# Side chains at the interface of a SUMO minibinder

The starting design is a 69-residue minibinder with both strands and helix, and the modelling cannot say with confidence how it sits on its target, small ubiquitin-related modifier (SUMO). Every structure and binding effect here comes from computation rather than measurement.

Target sequence: MADDAAQAGDNAEYIKIKVVGQDSNEVHFRVKYGTSMAKLKKSYADRTGVAVNSLRFLFDGRRINDDDTPKTLEMEDDDVIEVYQEQLGGF

Starting binder: PPEGPVIVDLENLRVFIALPEGDITVEFKLEKATKEDKRFIIRKIRNYLKRLSPEERKPHLYMIRLLLQ

Predicted structure:
């Protein structure tokens, strides 16, 4: 079977989320509605080799908590998460 | 823990990297991949090759060649 991660039968339970960093790079995730956002945050951080706690993730201007899911956030296909550096001023 | 599968799509020049539980898949398009993305993808493919038969490795090796261009 062609690997259908990008296709077909499983998409009924997945949505595509676009994660956009400060340099406008987009990373596309296919995420089940019940998936903890902690996993998405960690996956994005792994891509760049940074600690996940050095980043903050926003949906509709609100910070995404680790226990959020696409379901509890009421996300839809093609929704966007923005990523910023978590900076506390240099302390 | 073992990494999830890596799927290469040579027709559309995309790579999909699944996380271990299979509830998240990351999609990369080669034309939009940054230098850092390409390094990440190559590392993931190389690790996944260890789980593939020689025949299954061919499209993955070709994808690595494309990413190194």
């Amino acid at each position: 079977m062609a690997d259908d991660a990008a296709q077909a039968g499983d998409n009924a339970e997945y949505i595509k989320i676009k994660v956009v960093g400060q340099d406008s790079n987009e990373v596309h995730f296919r995420v089940k509605y019940g998936t903890s956002m902690a996993k998405l945050k960690k996956s994005y951080a792994d891509r760049t080799g940074v600690a996940v706690n050095s980043l903050r993730f926003l949906f509709d201007g609100r910070r995404i908590n680790d226990d959020d899911t696409p379901k509890t956030l009421e996300m839809e296909d093609d929704d966007v998460i923005e990523v910023y550096q978590e900076q506390l001023g240099g302390f | 823990p073992p990494e999830g599968p890596v799927i290469v799509d040579l027709e559309n020049l995309r790579v999909f990297i699944a996380l271990p539980e299979g509830d998240i898949t990351v999609e990369f398009k080669l034309e939009k991949a940054t230098k850092e993305d390409k390094r990440f993808i190559i590392r993931k493919i190389r690790n996944y090759l260890k789980r593939l038969s020689p025949e299954e490795r061919k499209p993955h090796l070709y994808m690595i060649r494309l990413l190194l261009q």

Each variant makes one substitution in the best design so far, called the reference.

## F28S

Binder F28 lies in the third strand, its contacts uncertain. Suppose someone swaps in serine: would that be an upgrade for binding?

No, a predicted downgrade, and the pose remains unsettled. Losing a large hydrophobic side chain may weaken packing, but there are no reliable contacts to confirm it.

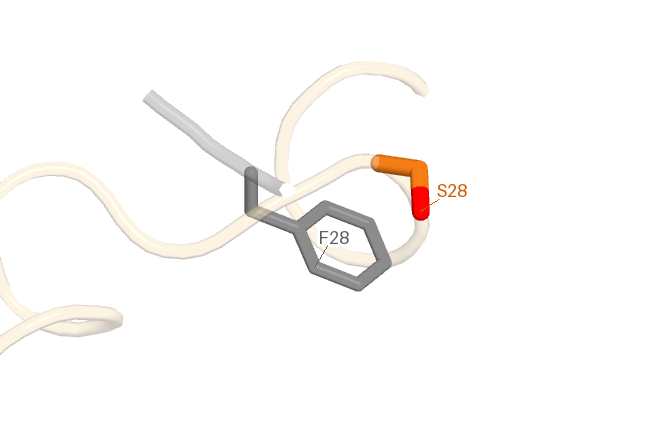
F28S, with the old binder laid onto the new pose, the old side chain gray and the new one orange; target residues, blue in close-ups, are too distant to appear. These views use one predicted model apiece and draw its polar contacts as dashes; the text follows the consensus of the predictions, so the two can differ.

## I24F

Binder I24, on the same strand, also has no dependable partners. A quick check on I24F: gain, loss, or wash?

A computed loss. The binder still cannot be placed reliably, so a poor fit for the bulkier ring is only a guess.

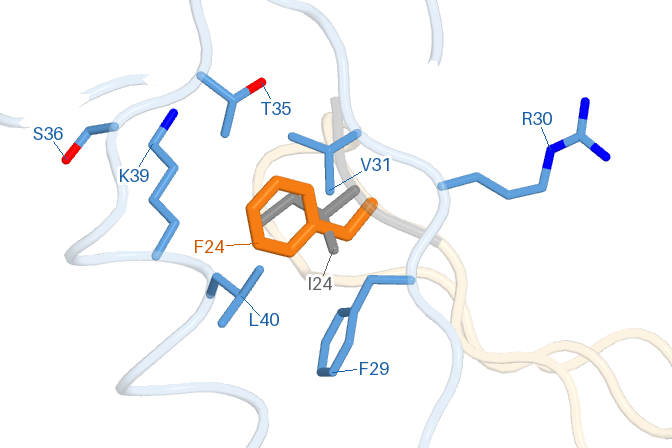
I24F, with target F29, R30, V31, T35, S36, K39 and L40.

## F16I

Binder F16 sits in the second strand, with unknown contacts. Following F16I, how does the binder compare with the reference?

It is predicted to bind worse. An aromatic ring gives way to a smaller, branched side chain, but without a trustworthy pose the cause stays open.

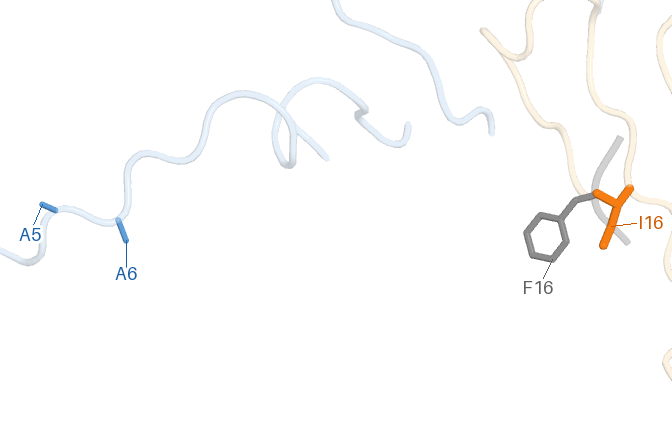
F16I, with target A5 and A6.

## D23Y

Binder D23 occupies a loop, its partners likewise unresolved. What is the expected affinity change for D23Y?

A decrease, so the starting design remains the reference. Removing a negative charge or adding bulk could be responsible; the pose is too uncertain to tell.

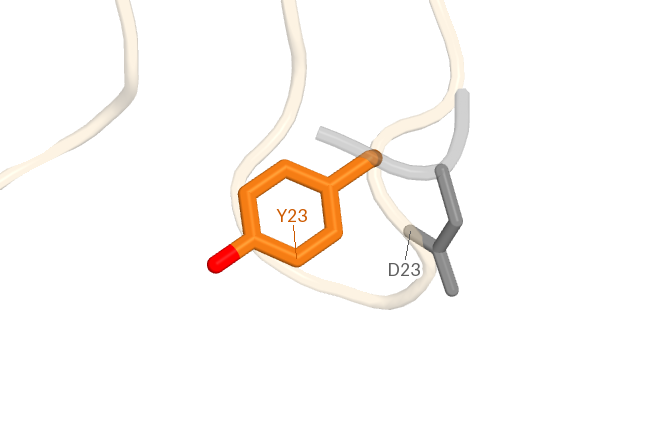
D23Y, with the old binder laid onto the new pose and no target residue near enough to draw.

## L19D

Binder L19 is a hydrophobic residue in that loop, with no established contacts. Is L19D an improvement over the reference?

Yes, a large predicted improvement, and it is carried forward. The binder now takes a well-defined pose, with D19 forming a salt bridge to target K39. Pairing a carboxylate with this helix lysine probably helps fix the loop in place.

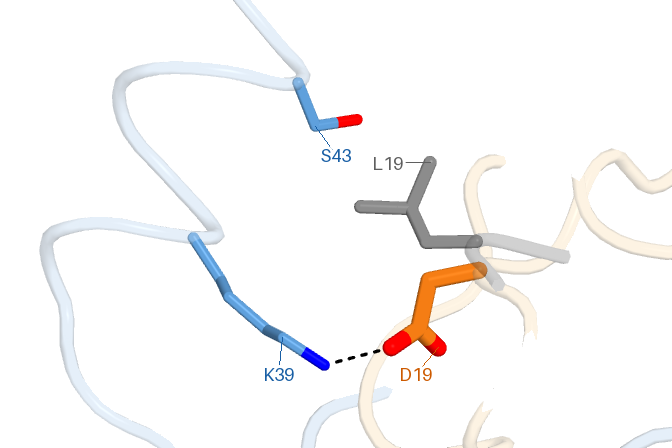
L19D, with target K39 and S43.

## A18Q

Next door, in the second strand, binder A18 makes no consistent contact with the target. Does A18Q compromise binding?

No, it improves predicted binding and joins the reference. The longer, polar Q18 finds no lasting partner on the target either, so the contacts do not explain the gain.

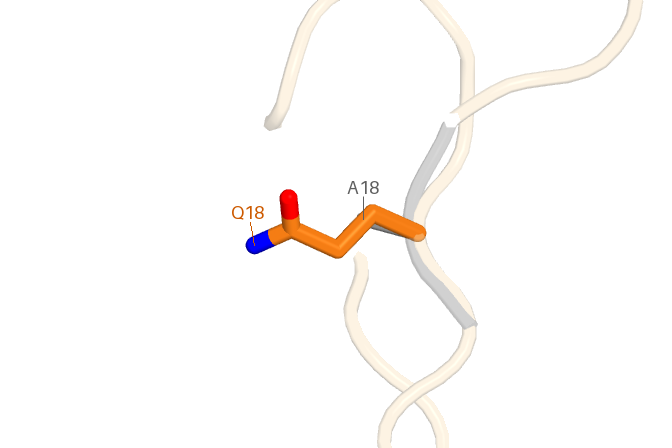
A18Q, with no target residue near enough to draw.

## E21Y

Binder E21, in the loop, forms a salt bridge with target K39. Suppose tyrosine takes its place: is that an upgrade?

No, a modelled downgrade, and E21 stays. Y21 only grazes target K32 and K39, which is likely poor compensation for the lost charge pair.

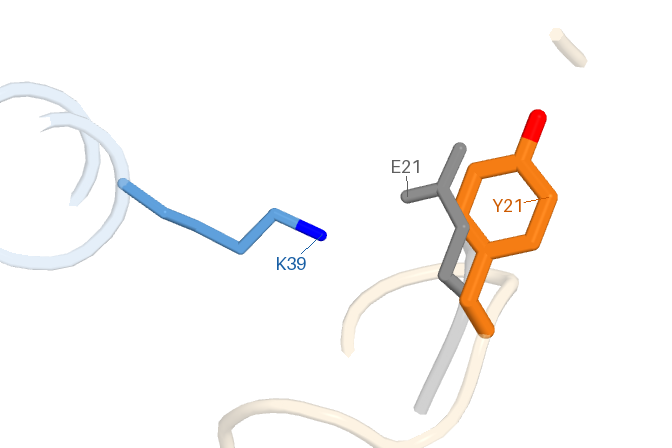
E21Y, with target K39.

## D23V

In the current reference, binder D23 forms salt bridges with target K32 and K39, rests against T35, and shares a backbone hydrogen bond with K32. Is D23V a gain, a loss, or a wash?

A large predicted loss, and the binder no longer has a reliable pose. Valine, like tyrosine earlier, removes the negative charge, which suggests that the carboxylate anchors this loop to the lysines.

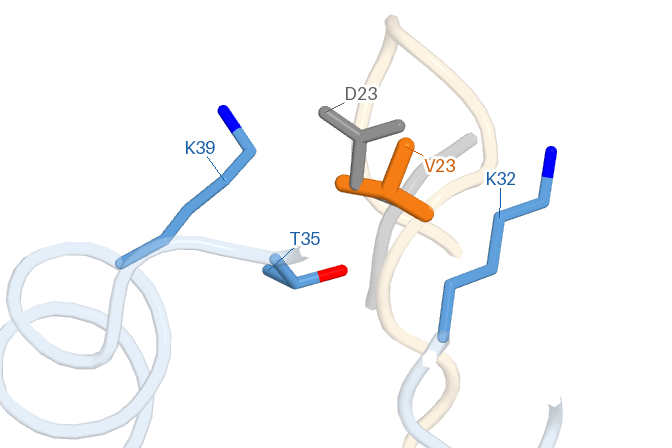
D23V, with target K32, T35 and K39.

## V26M

Binder V26, in the third strand, touches target F29. With methionine there, how does the binder compare with the reference?

It is predicted to bind far better and becomes the new reference. M26 keeps target F29 and also reaches V27 on the strand and S43 and R47 on the helix. Its long, flexible side chain appears to fill the groove between them.

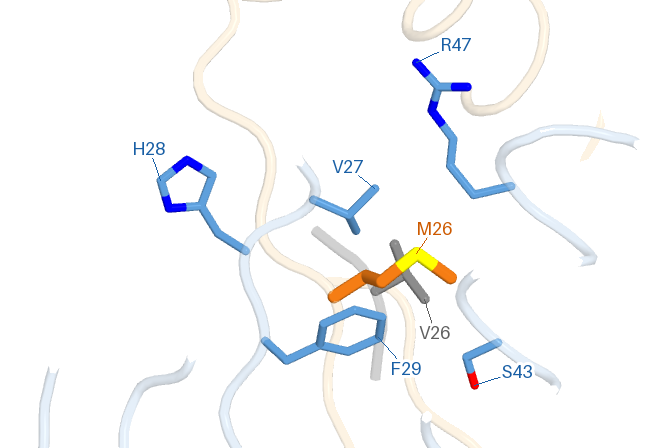
V26M, with target V27, H28, F29, S43 and R47.

## D37E

Binder D37, in the first helix, makes a salt bridge with target R47. What affinity change should we expect from D37E?

A large decrease, so D37 stays. E37 keeps the bridge and lies against R47, while binder F28 loses its contact with R47 and binder E27 gains packing against target R30. The extra methylene may disturb the arrangement around R47, though these shifts hardly account for so large a drop.

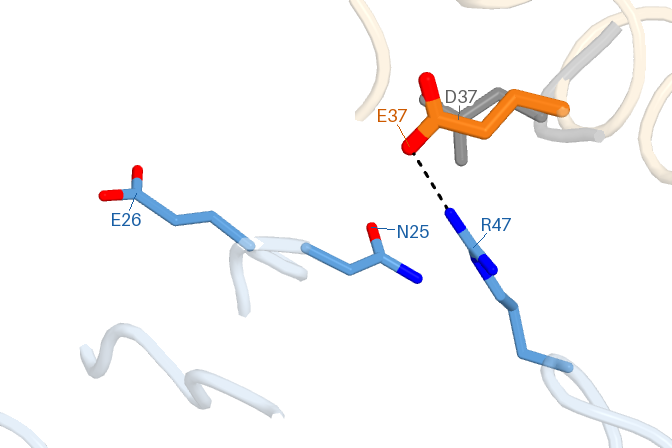
D37E, with target N25, E26 and R47.

## N12L

Binder N12 sits in a loop without a regular target partner. Does N12L improve on the reference?

No, it is predicted to be on par, and is not kept. Leucine also makes no persistent contact, so its added hydrophobic surface presumably goes unused.

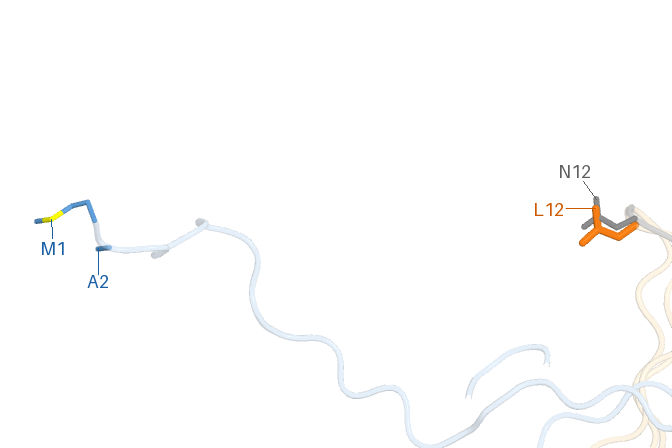
N12L, with target M1 and A2.

## M26I

Binder M26 lies against target V27, F29, S43 and R47. Does M26I compromise binding?

Yes, computed binding weakens, and methionine stays. I26 retains V27 and F29 but loses the helix residues. Isoleucine, like valine, is branched near the backbone and shorter than methionine, so reach seems to matter beyond hydrophobicity alone.

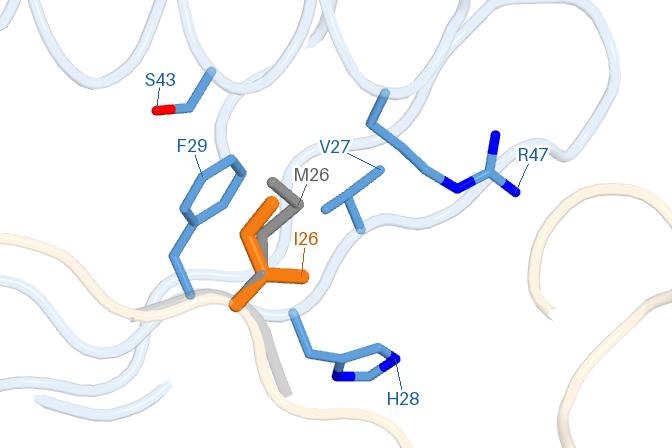
M26I, with target V27, H28, F29, S43 and R47.

## T25I

Binder T25, in the third strand, shares a backbone hydrogen bond with target R30. Would swapping in isoleucine be an upgrade?

No, more of a wash in the prediction, and T25 stays. I25 keeps the bond and adds packing against target Y14 and R30. Extra contact evidently need not bring extra benefit.

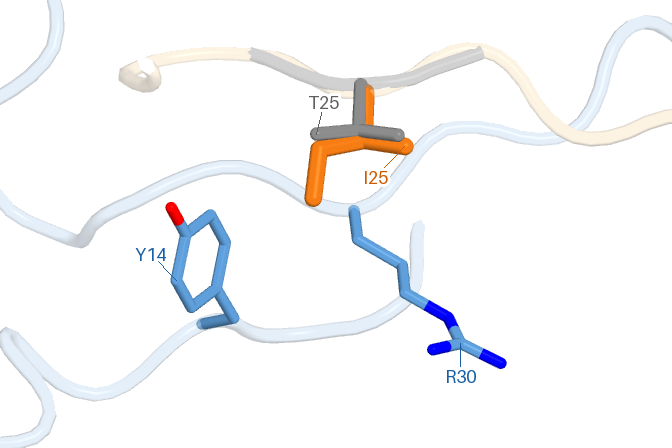
T25I, with target Y14 and R30.

## E21D

Return to binder E21 and its salt bridge with target K39. Is shortening it to aspartate a gain, a loss, or a wash?

A predicted wash, leaving the reference unchanged. D21 still pairs with K39. Taken with the tyrosine variant, this suggests that charge matters more than length here.

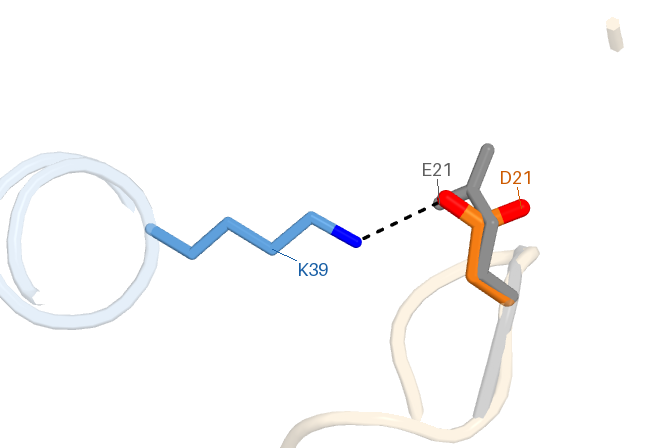
E21D, with target K39.

## F40W

Binder F40, in the first helix, leans on target D46 and R47. Following F40W, how does binding compare with the reference?

It is modelled as worse, so F40 stays. W40 touches R47 but loses D46, and binder D23 loses its backbone hydrogen bond to target T35. The larger ring may shift how the binder sits, with effects reaching the loop.

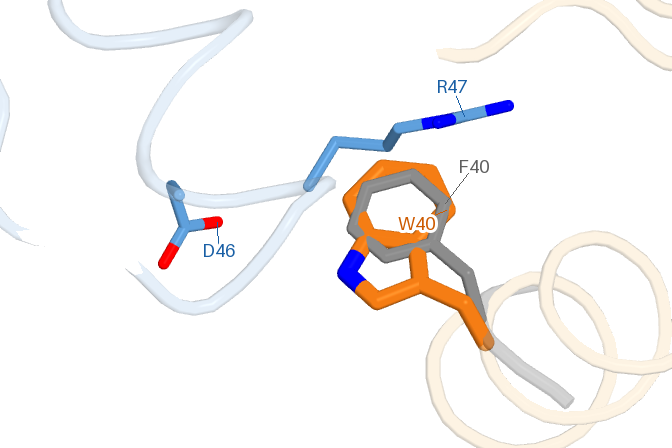
F40W, with target D46 and R47.

## T25A

Binder T25 meets target R30 backbone to backbone. What is the expected affinity change if it is trimmed to alanine?

None to speak of, and the variant is set aside. The backbone bond survives. Binder I7 and F16 pick up target A6 and G9 respectively, and binder R14 forms a salt bridge with target D10. Meanwhile, binder D23 loses its salt bridge to target K32, and binder M26 loses target S43. These changes may offset one another, and with threonine, isoleucine and alanine all comparable, position 25 seems to work mainly through its backbone.

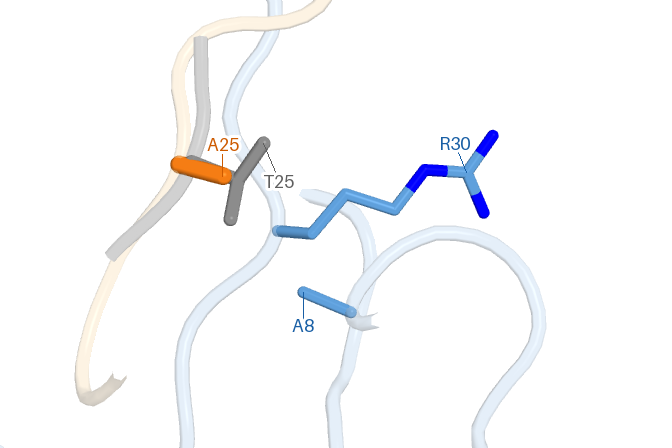
T25A, with target A8 and R30.

## E11K

Binder E11 is a loop residue with no sustained target contact. Does reversing its charge with E11K compromise binding?

No, it matches the reference in predicted binding, and is not carried forward. K11 has no stable partner either, which probably explains the indifference to charge.

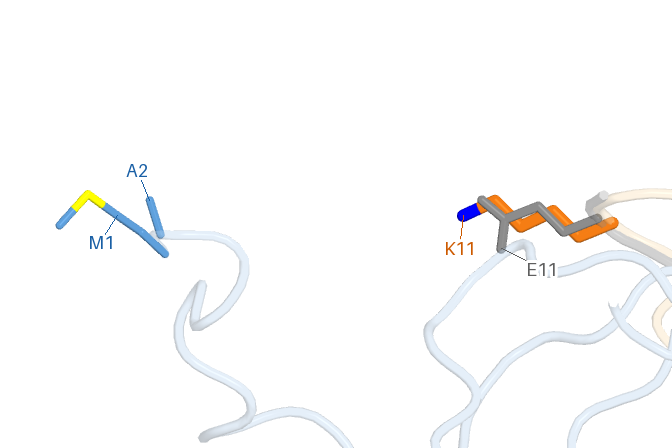
E11K, with target M1 and A2.

## The design with A18Q, L19D and V26M

The best design overall carries these three substitutions. It has a confidently modelled interface and is predicted to bind far better than the start.

Final binder: PPEGPVIVDLENLRVFIQDPEGDITMEFKLEKATKEDKRFIIRKIRNYLKRLSPEERKPHLYMIRLLLQ

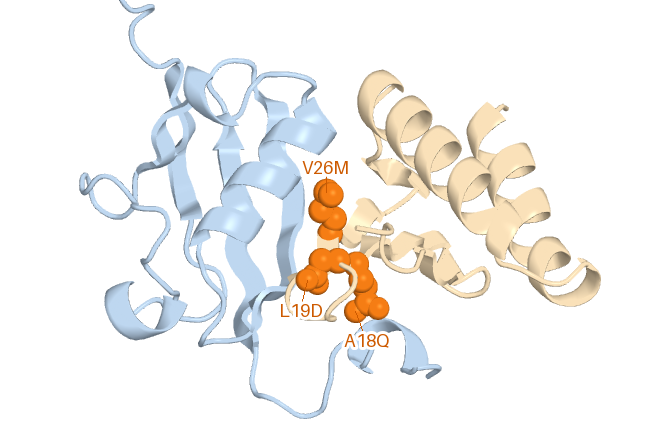
The final complex, with the target pale blue, the binder pale orange and the side chains that differ from the start as orange spheres.

## What this target wants from a binder

The predictions favor a binder strand paired with the target's strand, with backbone hydrogen bonds from binder T25 and E27 to target R30 and H28, extended by loop residue D23 to target K32. Hydrophobic side chains fill the adjoining groove. Binder I24 meets target F29, V31, K39 and L40, while position 26 does best with methionine, which reaches the helix.

They also favor an acidic loop. Binder D19, E21 and D23 gather around target K39, and D23 pairs with K32 as well. Either acid serves at 21. Nearby, glutamine is preferred to alanine at 18, for reasons the contacts leave unclear.

On the target's helix, R47 pairs with binder E36 and D37 and lies against binder F28 and F40, while target D46 pairs with binder R43 and K44. Size appears to matter here, with aspartate preferred to glutamate at 37 and phenylalanine to tryptophan at 40.

The predictions argue against hydrophobic replacements for the acids at binder positions 19, 21 and 23, and against shorter, branched residues at 26. F28S, I24F and F16I are also disfavored, though only tested in a design with an uncertain pose. The substitutions tried at 11, 12 and 25 make little predicted difference.